# A nanobody against the carrier domain of GfsA

An arginine sits on a helix in the carrier domain of GfsA, a polyketide synthase from Streptomyces halstedii. Its side chain offers a binder both a charged tip that donates hydrogen bonds and a hydrocarbon stem that can lie against nonpolar groups. A series of nanobody variants was compared at the site around it. All structures and changes in binding described here are computational predictions, not experimental observations.

Target sequence: PDPVETVRQLTAHVLGLTAAADVEMTRSFKDLGFDSLMSVELRDRLCAATGLSLATTLLYDHPSPAETAEFVRARL

Starting nanobody: QVQLQESGGGLVQPGGSLRLSCAASGFTSDNYIHSWVRQAPGEGREWVSSIIDFLGLTYYADSVKGRFTIARDNVKNTLYLLMDSLKSDDTAVYYCARYDFGGYGGVDSWGQGTQVTVSS

The predicted pose of the binder on its target:
Amino acid sequence: PDPVETVRQLTAHVLGLTAAADVEMTRSFKDLGFDSLMSVELRDRLCAATGLSLATTLLYDHPSPAETAEFVRARL
Amino acid sequence: QVQLQESGGGLVQPGGSLRLSCAASGFTSDNYIHSWVRQAPGEGREWVSSIIDFLGLTYYADSVKGRFTIARDNVKNTLYLLMDSLKSDDTAVYYCARYDFGGYGGVDSWGQGTQVTVSS
Repeated sequence: PDPVETVRQLTAHVLGLTAAADVEMTRSFKDLGFDSLMSVELRDRLCAATGLSLATTLLYDHPSPAETAEFVRARL
Repeated sequence: QVQLQESGGGLVQPGGSLRLSCAASGFTSDNYIHSWVRQAPGEGREWVSSIIDFLGLTYYADSVKGRFTIARDNVKNTLYLLMDSLKSDDTAVYYCARYDFGGYGGVDSWGQGTQVTVSS
């Protein structure tokens, strides 16, 4: 499957949003309101969902949901 | 606390099929990632497949793509792994796992496993 929807949904859950469509995928995680704990949480959930070994710096290295989704896609 | 119990393993010939089940009890949250993981003798644990709750989005390890299907029955609170075209390399203990939001990361719980043995 396309990881864009996975990243959108997991980002929405970490932010506490009720509608995943409200996630602005091109905004940085920092601007969306992520802190370091939330960043580790999202990375952990992506690892669990996809089986990938993703670095703890994932959201720093790929600072928006869109960039993170493209990185994940390339590795699936 | 969530309790998970796997069943459905057994001895099967190469090319055969099995359906594993994972019954869950004692949980109330709606937003989980459900997974199958396996461990062959003398090996570390290998992720097999995951399904993301309420979306039905599924992911598979390359080694099982096209042969295994993960499915979930929300009415019965049961996770399934349908395994077709089994090979000797699929011999392992299969565990189900559940990973919730709001924890400190990692797997919320594991079952005790069910043995799958593929040999002639």

Residues are numbered sequentially along each chain, not by an antibody scheme; the arginine is target R45. Each step mutated the best design so far and was judged against it.

## The R45 helix and its surroundings

Step 1 combined I33E in the nanobody's CDR1 loop with G102N in CDR3. I33 had rested against target R45, A48 and A49, while the backbone of G102 had hydrogen-bonded to target E41. Predicted binding was far weaker, and the pair was dropped. The variant could not be placed reliably on the target. A carboxylate probably suited the alanine surface poorly, but replacing a flexible glycine could also have disturbed CDR3.

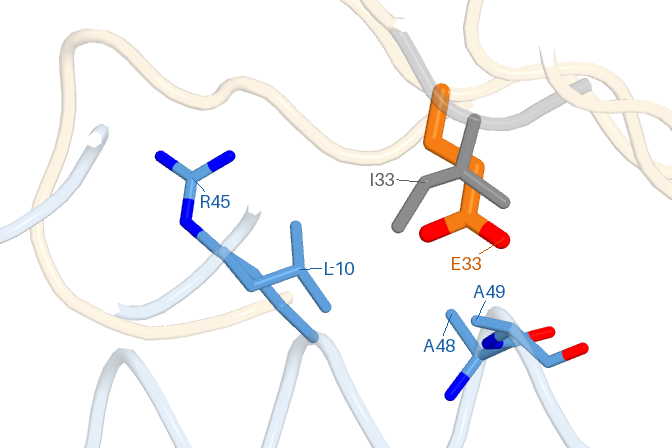
I33E is shown with the old side chain in gray, the new one in orange, and target L10, R45, A48 and A49 in blue. Here and below, any dashes link polar atoms that lie close in one sampled model; the text goes by what most predictions agree on, which may be fewer bonds.

Step 2 made S50T in CDR2, where the serine had hydrogen-bonded to the backbone of target A48 and touched A49. The result was a large predicted loss, so serine stayed. No dependable binding geometry emerged. Threonine keeps the hydroxyl but adds a methyl group, for which there may have been no room so close to the target backbone.

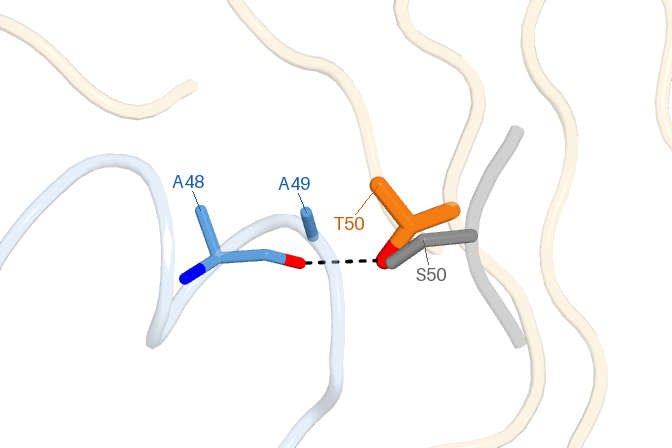
Nanobody mutation S50T is shown beside target A48 and A49.

In step 3, L57N replaced a CDR2 leucine that lay against target T6. Predicted binding was about the same, and the starting design remained in place. The asparagine formed a hydrogen bond to T6, apparently an even trade for the nonpolar contact. A new hydrogen bond need not help, because both partners must give up bonds to water.

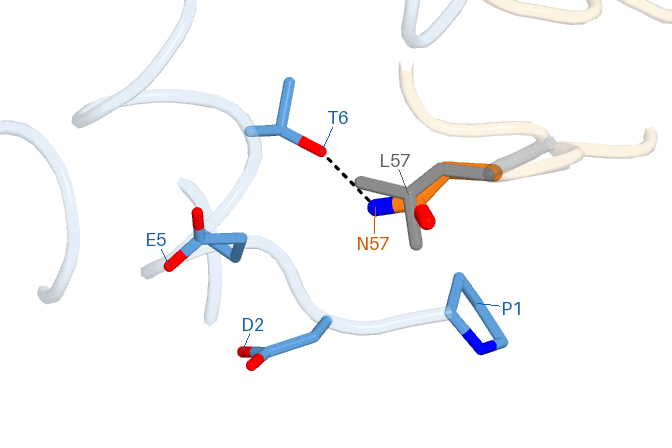
L57N appears with target P1, D2, E5 and T6.

Step 4 introduced Y59R in CDR2. The tyrosine had touched target P1, T6, A49, T50 and L76, and hydrogen-bonded to T6. This variant was predicted to bind far more weakly and was set aside. Its position on the target was uncertain. A flexible, charged arginine was probably a poor substitute for a flat ring among these largely nonpolar groups.

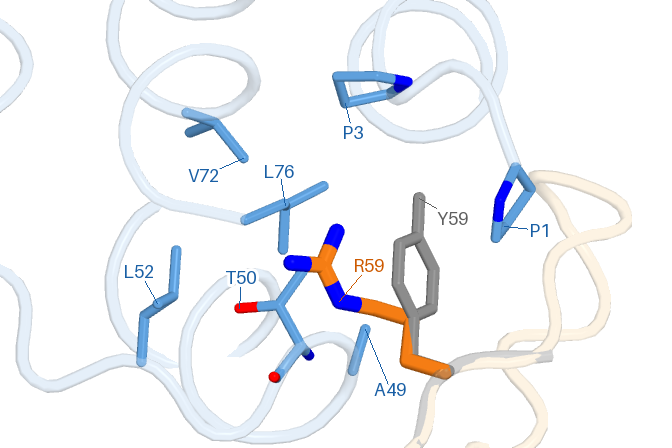
Y59R, overlaid on the earlier design's pose, is shown with target P1, P3, A49, T50 and L76.

Step 5 paired I33D, at the contact with target R45, A48 and A49, with D100Y, at a CDR3 residue whose backbone had hydrogen-bonded to R45. The variant was expected to be a weaker binder and was not kept. Its contacts could not be assigned with confidence. Losing the nonpolar isoleucine was again a plausible cost, although the effects of the two mutations could not be separated.

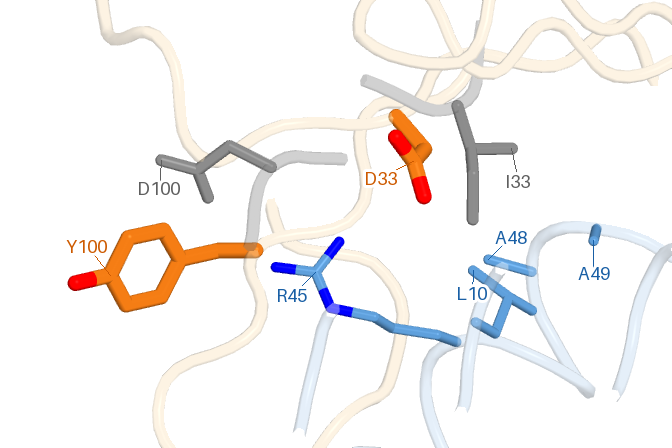
I33D and D100Y are shown with target L10, R45, A48 and A49.

## CDR2 along the target's first helix

Step 6 returned to the nanobody leucine beside target T6 with L57I. Predicted binding was stronger, and this became the best design so far. The isoleucine lay against target E5. Leucine and isoleucine contain the same atoms but branch at different carbons, so the gain probably came from a shape better matched to the helix surface.

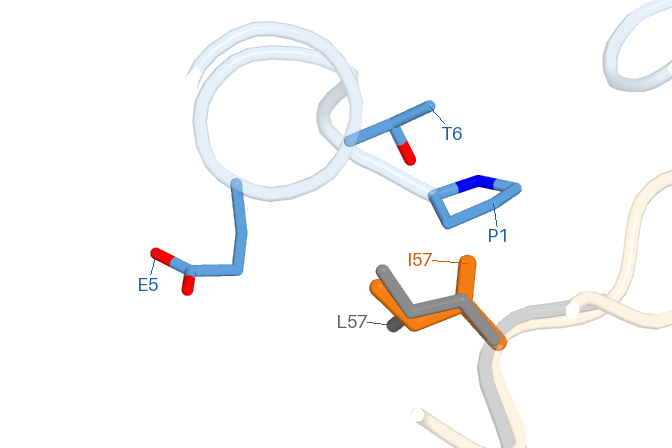
L57I is shown near target P1, E5 and T6.

In step 7, Y59T shortened the nanobody side chain that spanned target P1, T6, A49, T50 and L76. A large predicted loss followed, and tyrosine was retained. The model found no convincing arrangement for the complex. Threonine has a hydroxyl too, but it was presumably too short to reach T6 or cover the same surface.

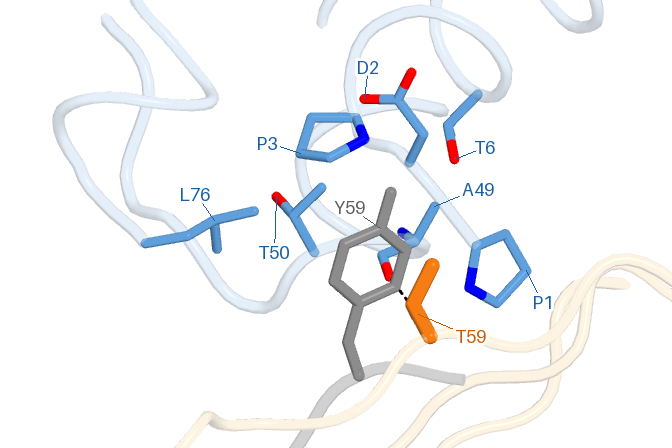
Y59T appears with target P1, T6, A49, T50 and L76.

Step 8 made L55I at a CDR2 position touching target Q9. The variant was predicted to bind more tightly, so I55 was carried forward with I57. The new side chain still touched Q9. A subtle improvement in fit was possible, but the contacts alone did not explain the gain.

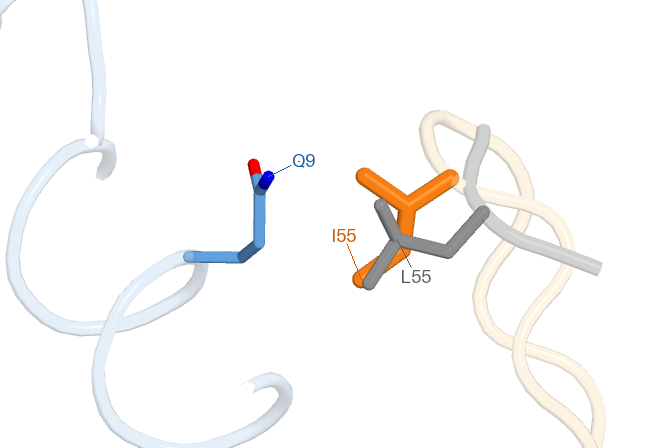
L55I is shown beside target Q9.

## Around target A48 and A49

Step 9 tested I33R alone, replacing the isoleucine that covered target R45, A48 and A49. Predicted binding was much weaker, and I33 stayed. No reliable complex was obtained. The new arginine may have crowded the alanines or repelled R45. Together with the acidic replacements, which had accompanied other mutations, this suggested that the position suited a nonpolar side chain better than a charge of either sign.

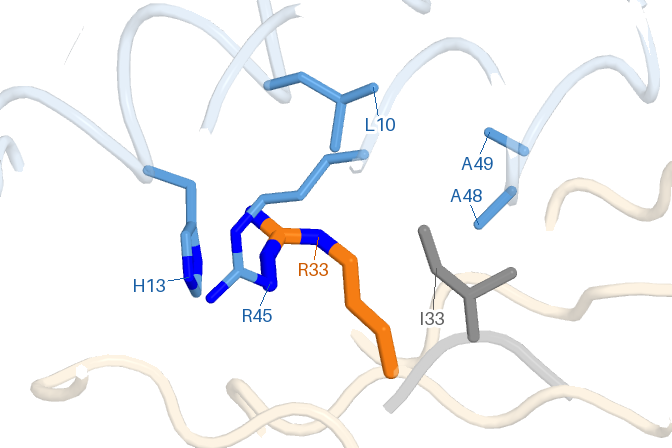
I33R appears with target L10, H13, R45, A48 and A49.

In step 10, Y99N replaced a CDR3 tyrosine that leaned on target A48. The variant was far inferior by the computed score and was discarded. Its binding geometry was unresolved. Alanine exposes only a methyl group, which a broad ring could probably cover better than a short, polar amide.

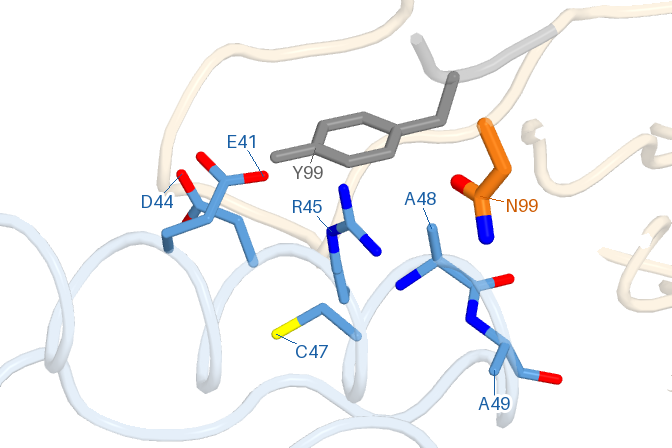
Y99N, superimposed on the earlier design's pose, is shown with target E41, D44, R45 and A48.

Step 11 changed the same tyrosine over target A48 with Y99S. This too was expected to be a much weaker binder, leaving Y99 in place. Again there were no trustworthy contacts to inspect. Both small polar replacements pointed to a need for the ring's reach and surface.

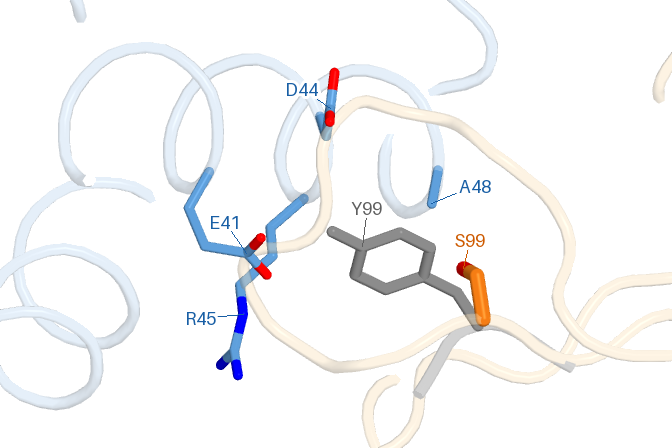
Y99S, placed in the earlier design's pose, is shown with target E41, D44, R45 and A48.

Step 12 made H34E in CDR1, at a histidine with no persistent target contact. Predicted binding was essentially unchanged, and the mutation was not adopted. The glutamate likewise made no lasting contact, although nanobody N31 now touched target H13. Unlike its neighbor at position 33, this residue probably lay far enough from the target to tolerate a charge.

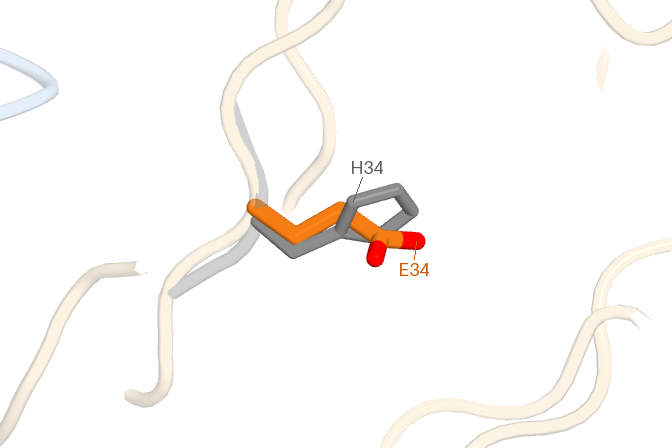
H34E is shown with no target residue close enough to be drawn.

Step 13 combined Y59F and Y99H. Nanobody Y59 had hydrogen-bonded to target T6 within its broad contact patch, and Y99 had met target A48. The predicted loss was large, so both tyrosines remained. The variant had no well-defined placement, even though both replacements were aromatic. The missing hydroxyl at position 59, the smaller and more polar ring at 99, or both could have been responsible.

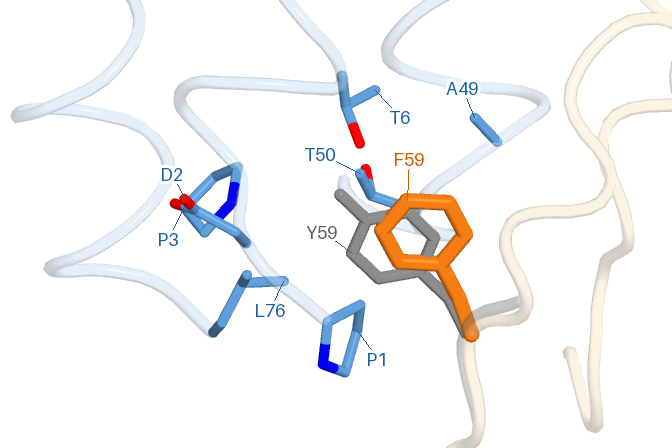
Y59F, overlaid on the earlier design's pose, appears with target P1, T6, A49, T50 and L76.

Step 14 tried Y59L alone, at the tyrosine touching target P1, T6, A49, T50 and L76. The nanobody was predicted to bind far more weakly, and the mutation was dropped. Its contacts were uncertain. With arginine, threonine and leucine all disfavored, the position seemed to need tyrosine's particular shape, perhaps together with its hydrogen bond.

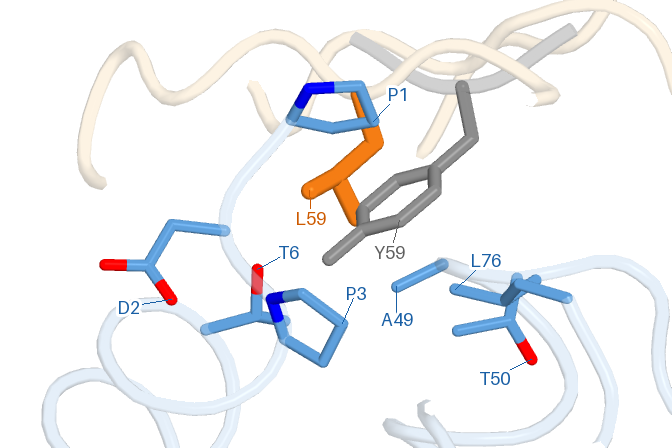
Y59L is shown with target P1, T6, A49, T50 and L76.

## The tips of CDR2 and CDR3

Step 15 brought together F54L and F101L. In the best design so far, F54 had touched target Q9 and H13, and F101 had rested on target R45. The pair gave a predicted gain, and both were kept. L54 had no consistent target contact, whereas L101 lay against target L10 and R45 and hydrogen-bonded to R45 through its backbone. The backbone of nanobody G105 also gained a hydrogen bond to target E41. Smaller side chains may have let CDR3 settle closer, but neither mutation could be credited alone.

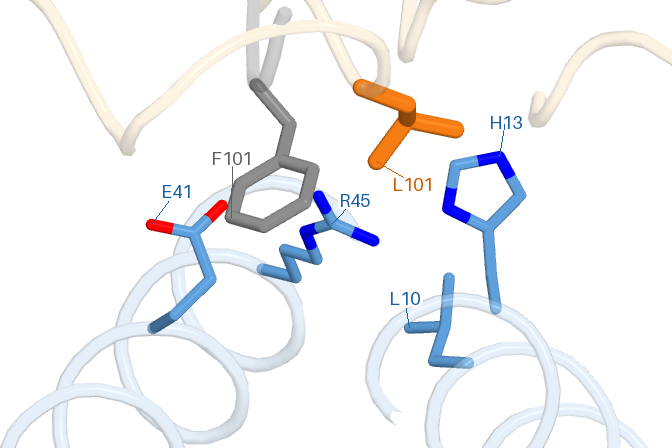
F101L appears with target L10, H13, E41 and R45.

In step 16, I55Y replaced the nanobody isoleucine next to target Q9. Predicted binding was far weaker, so I55 was retained. The tyrosine still touched Q9, but nanobody Y99 and the G105 backbone lost the hydrogen bonds they had by then formed with target E41. A bulky ring in CDR2 may have shifted the nanobody enough to loosen CDR3.

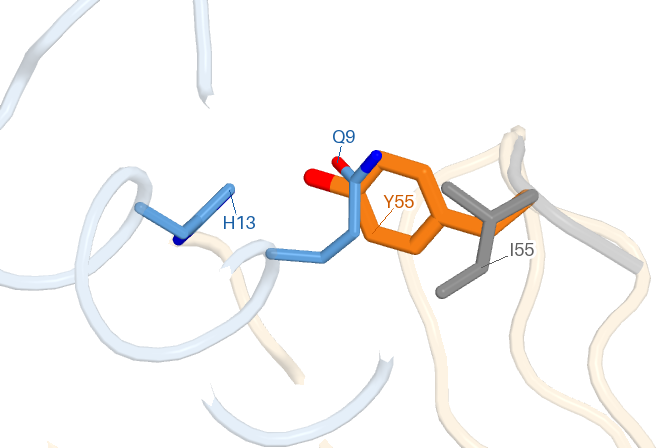
I55Y is shown beside target Q9 and H13.

Step 17 made G103K in CDR3, where the glycine had only grazed target E41 and R45. The variant was expected to be a stronger binder and was adopted. K103 hydrogen-bonded to R45 through its backbone, while nanobody Y104 gained a hydrogen bond to the backbone of target V14 and a contact with M38. No salt bridge appeared, so the benefit probably came from a change in loop conformation more than from the lysine's charge.

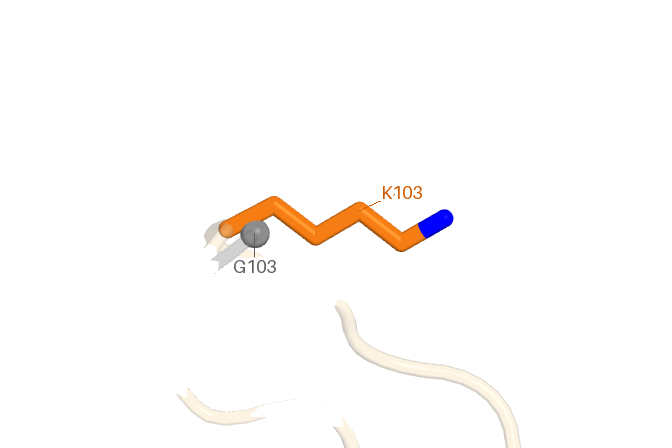
G103K is shown without target residues, none being near enough to draw.

## The interface as a whole

The best design overall came from step 17 and carried F54L, L55I, L57I, F101L and G103K. Its predicted binding was far stronger than that of the starting nanobody, and its interface was modelled with confidence.

Final nanobody: QVQLQESGGGLVQPGGSLRLSCAASGFTSDNYIHSWVRQAPGEGREWVSSIIDLIGITYYADSVKGRFTIARDNVKNTLYLLMDSLKSDDTAVYYCARYDLGKYGGVDSWGQGTQVTVSS

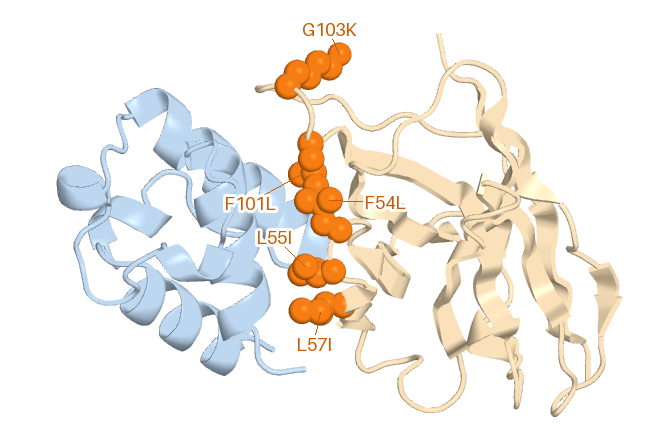
The final complex is shown with the target in pale blue, the nanobody in pale orange, and side chains that differ from the start as orange spheres.

The predictions favored a binder that covered target A48, A49 and T50 with closely fitting, uncharged side chains. On the nanobody, these were a nonpolar I33, a small hydrogen-bonding S50, and tyrosines at 59 and 99, supported by W47 and I52, which were never varied. Y59 hydrogen-bonded to target T6, while Y99 lay along target D44, R45 and A48 and hydrogen-bonded to E41.

Along the target's first helix, the favored side chains were branched and aliphatic: isoleucine at 55 against Q9, isoleucine at 57 against E5 and nearby P1, and the jointly introduced leucines at 54 and 101, which met H13 and L10 respectively in the final model. Target R45 and E41 were engaged largely through the CDR3 backbone, at positions 101, 103 and 105, and nanobody Y104 extended the interface to target V14, L37 and M38. The predictions argued against a charge at nanobody position 33, added bulk at 50, a large ring at 55, and replacement of the tyrosine at either 59 or 99.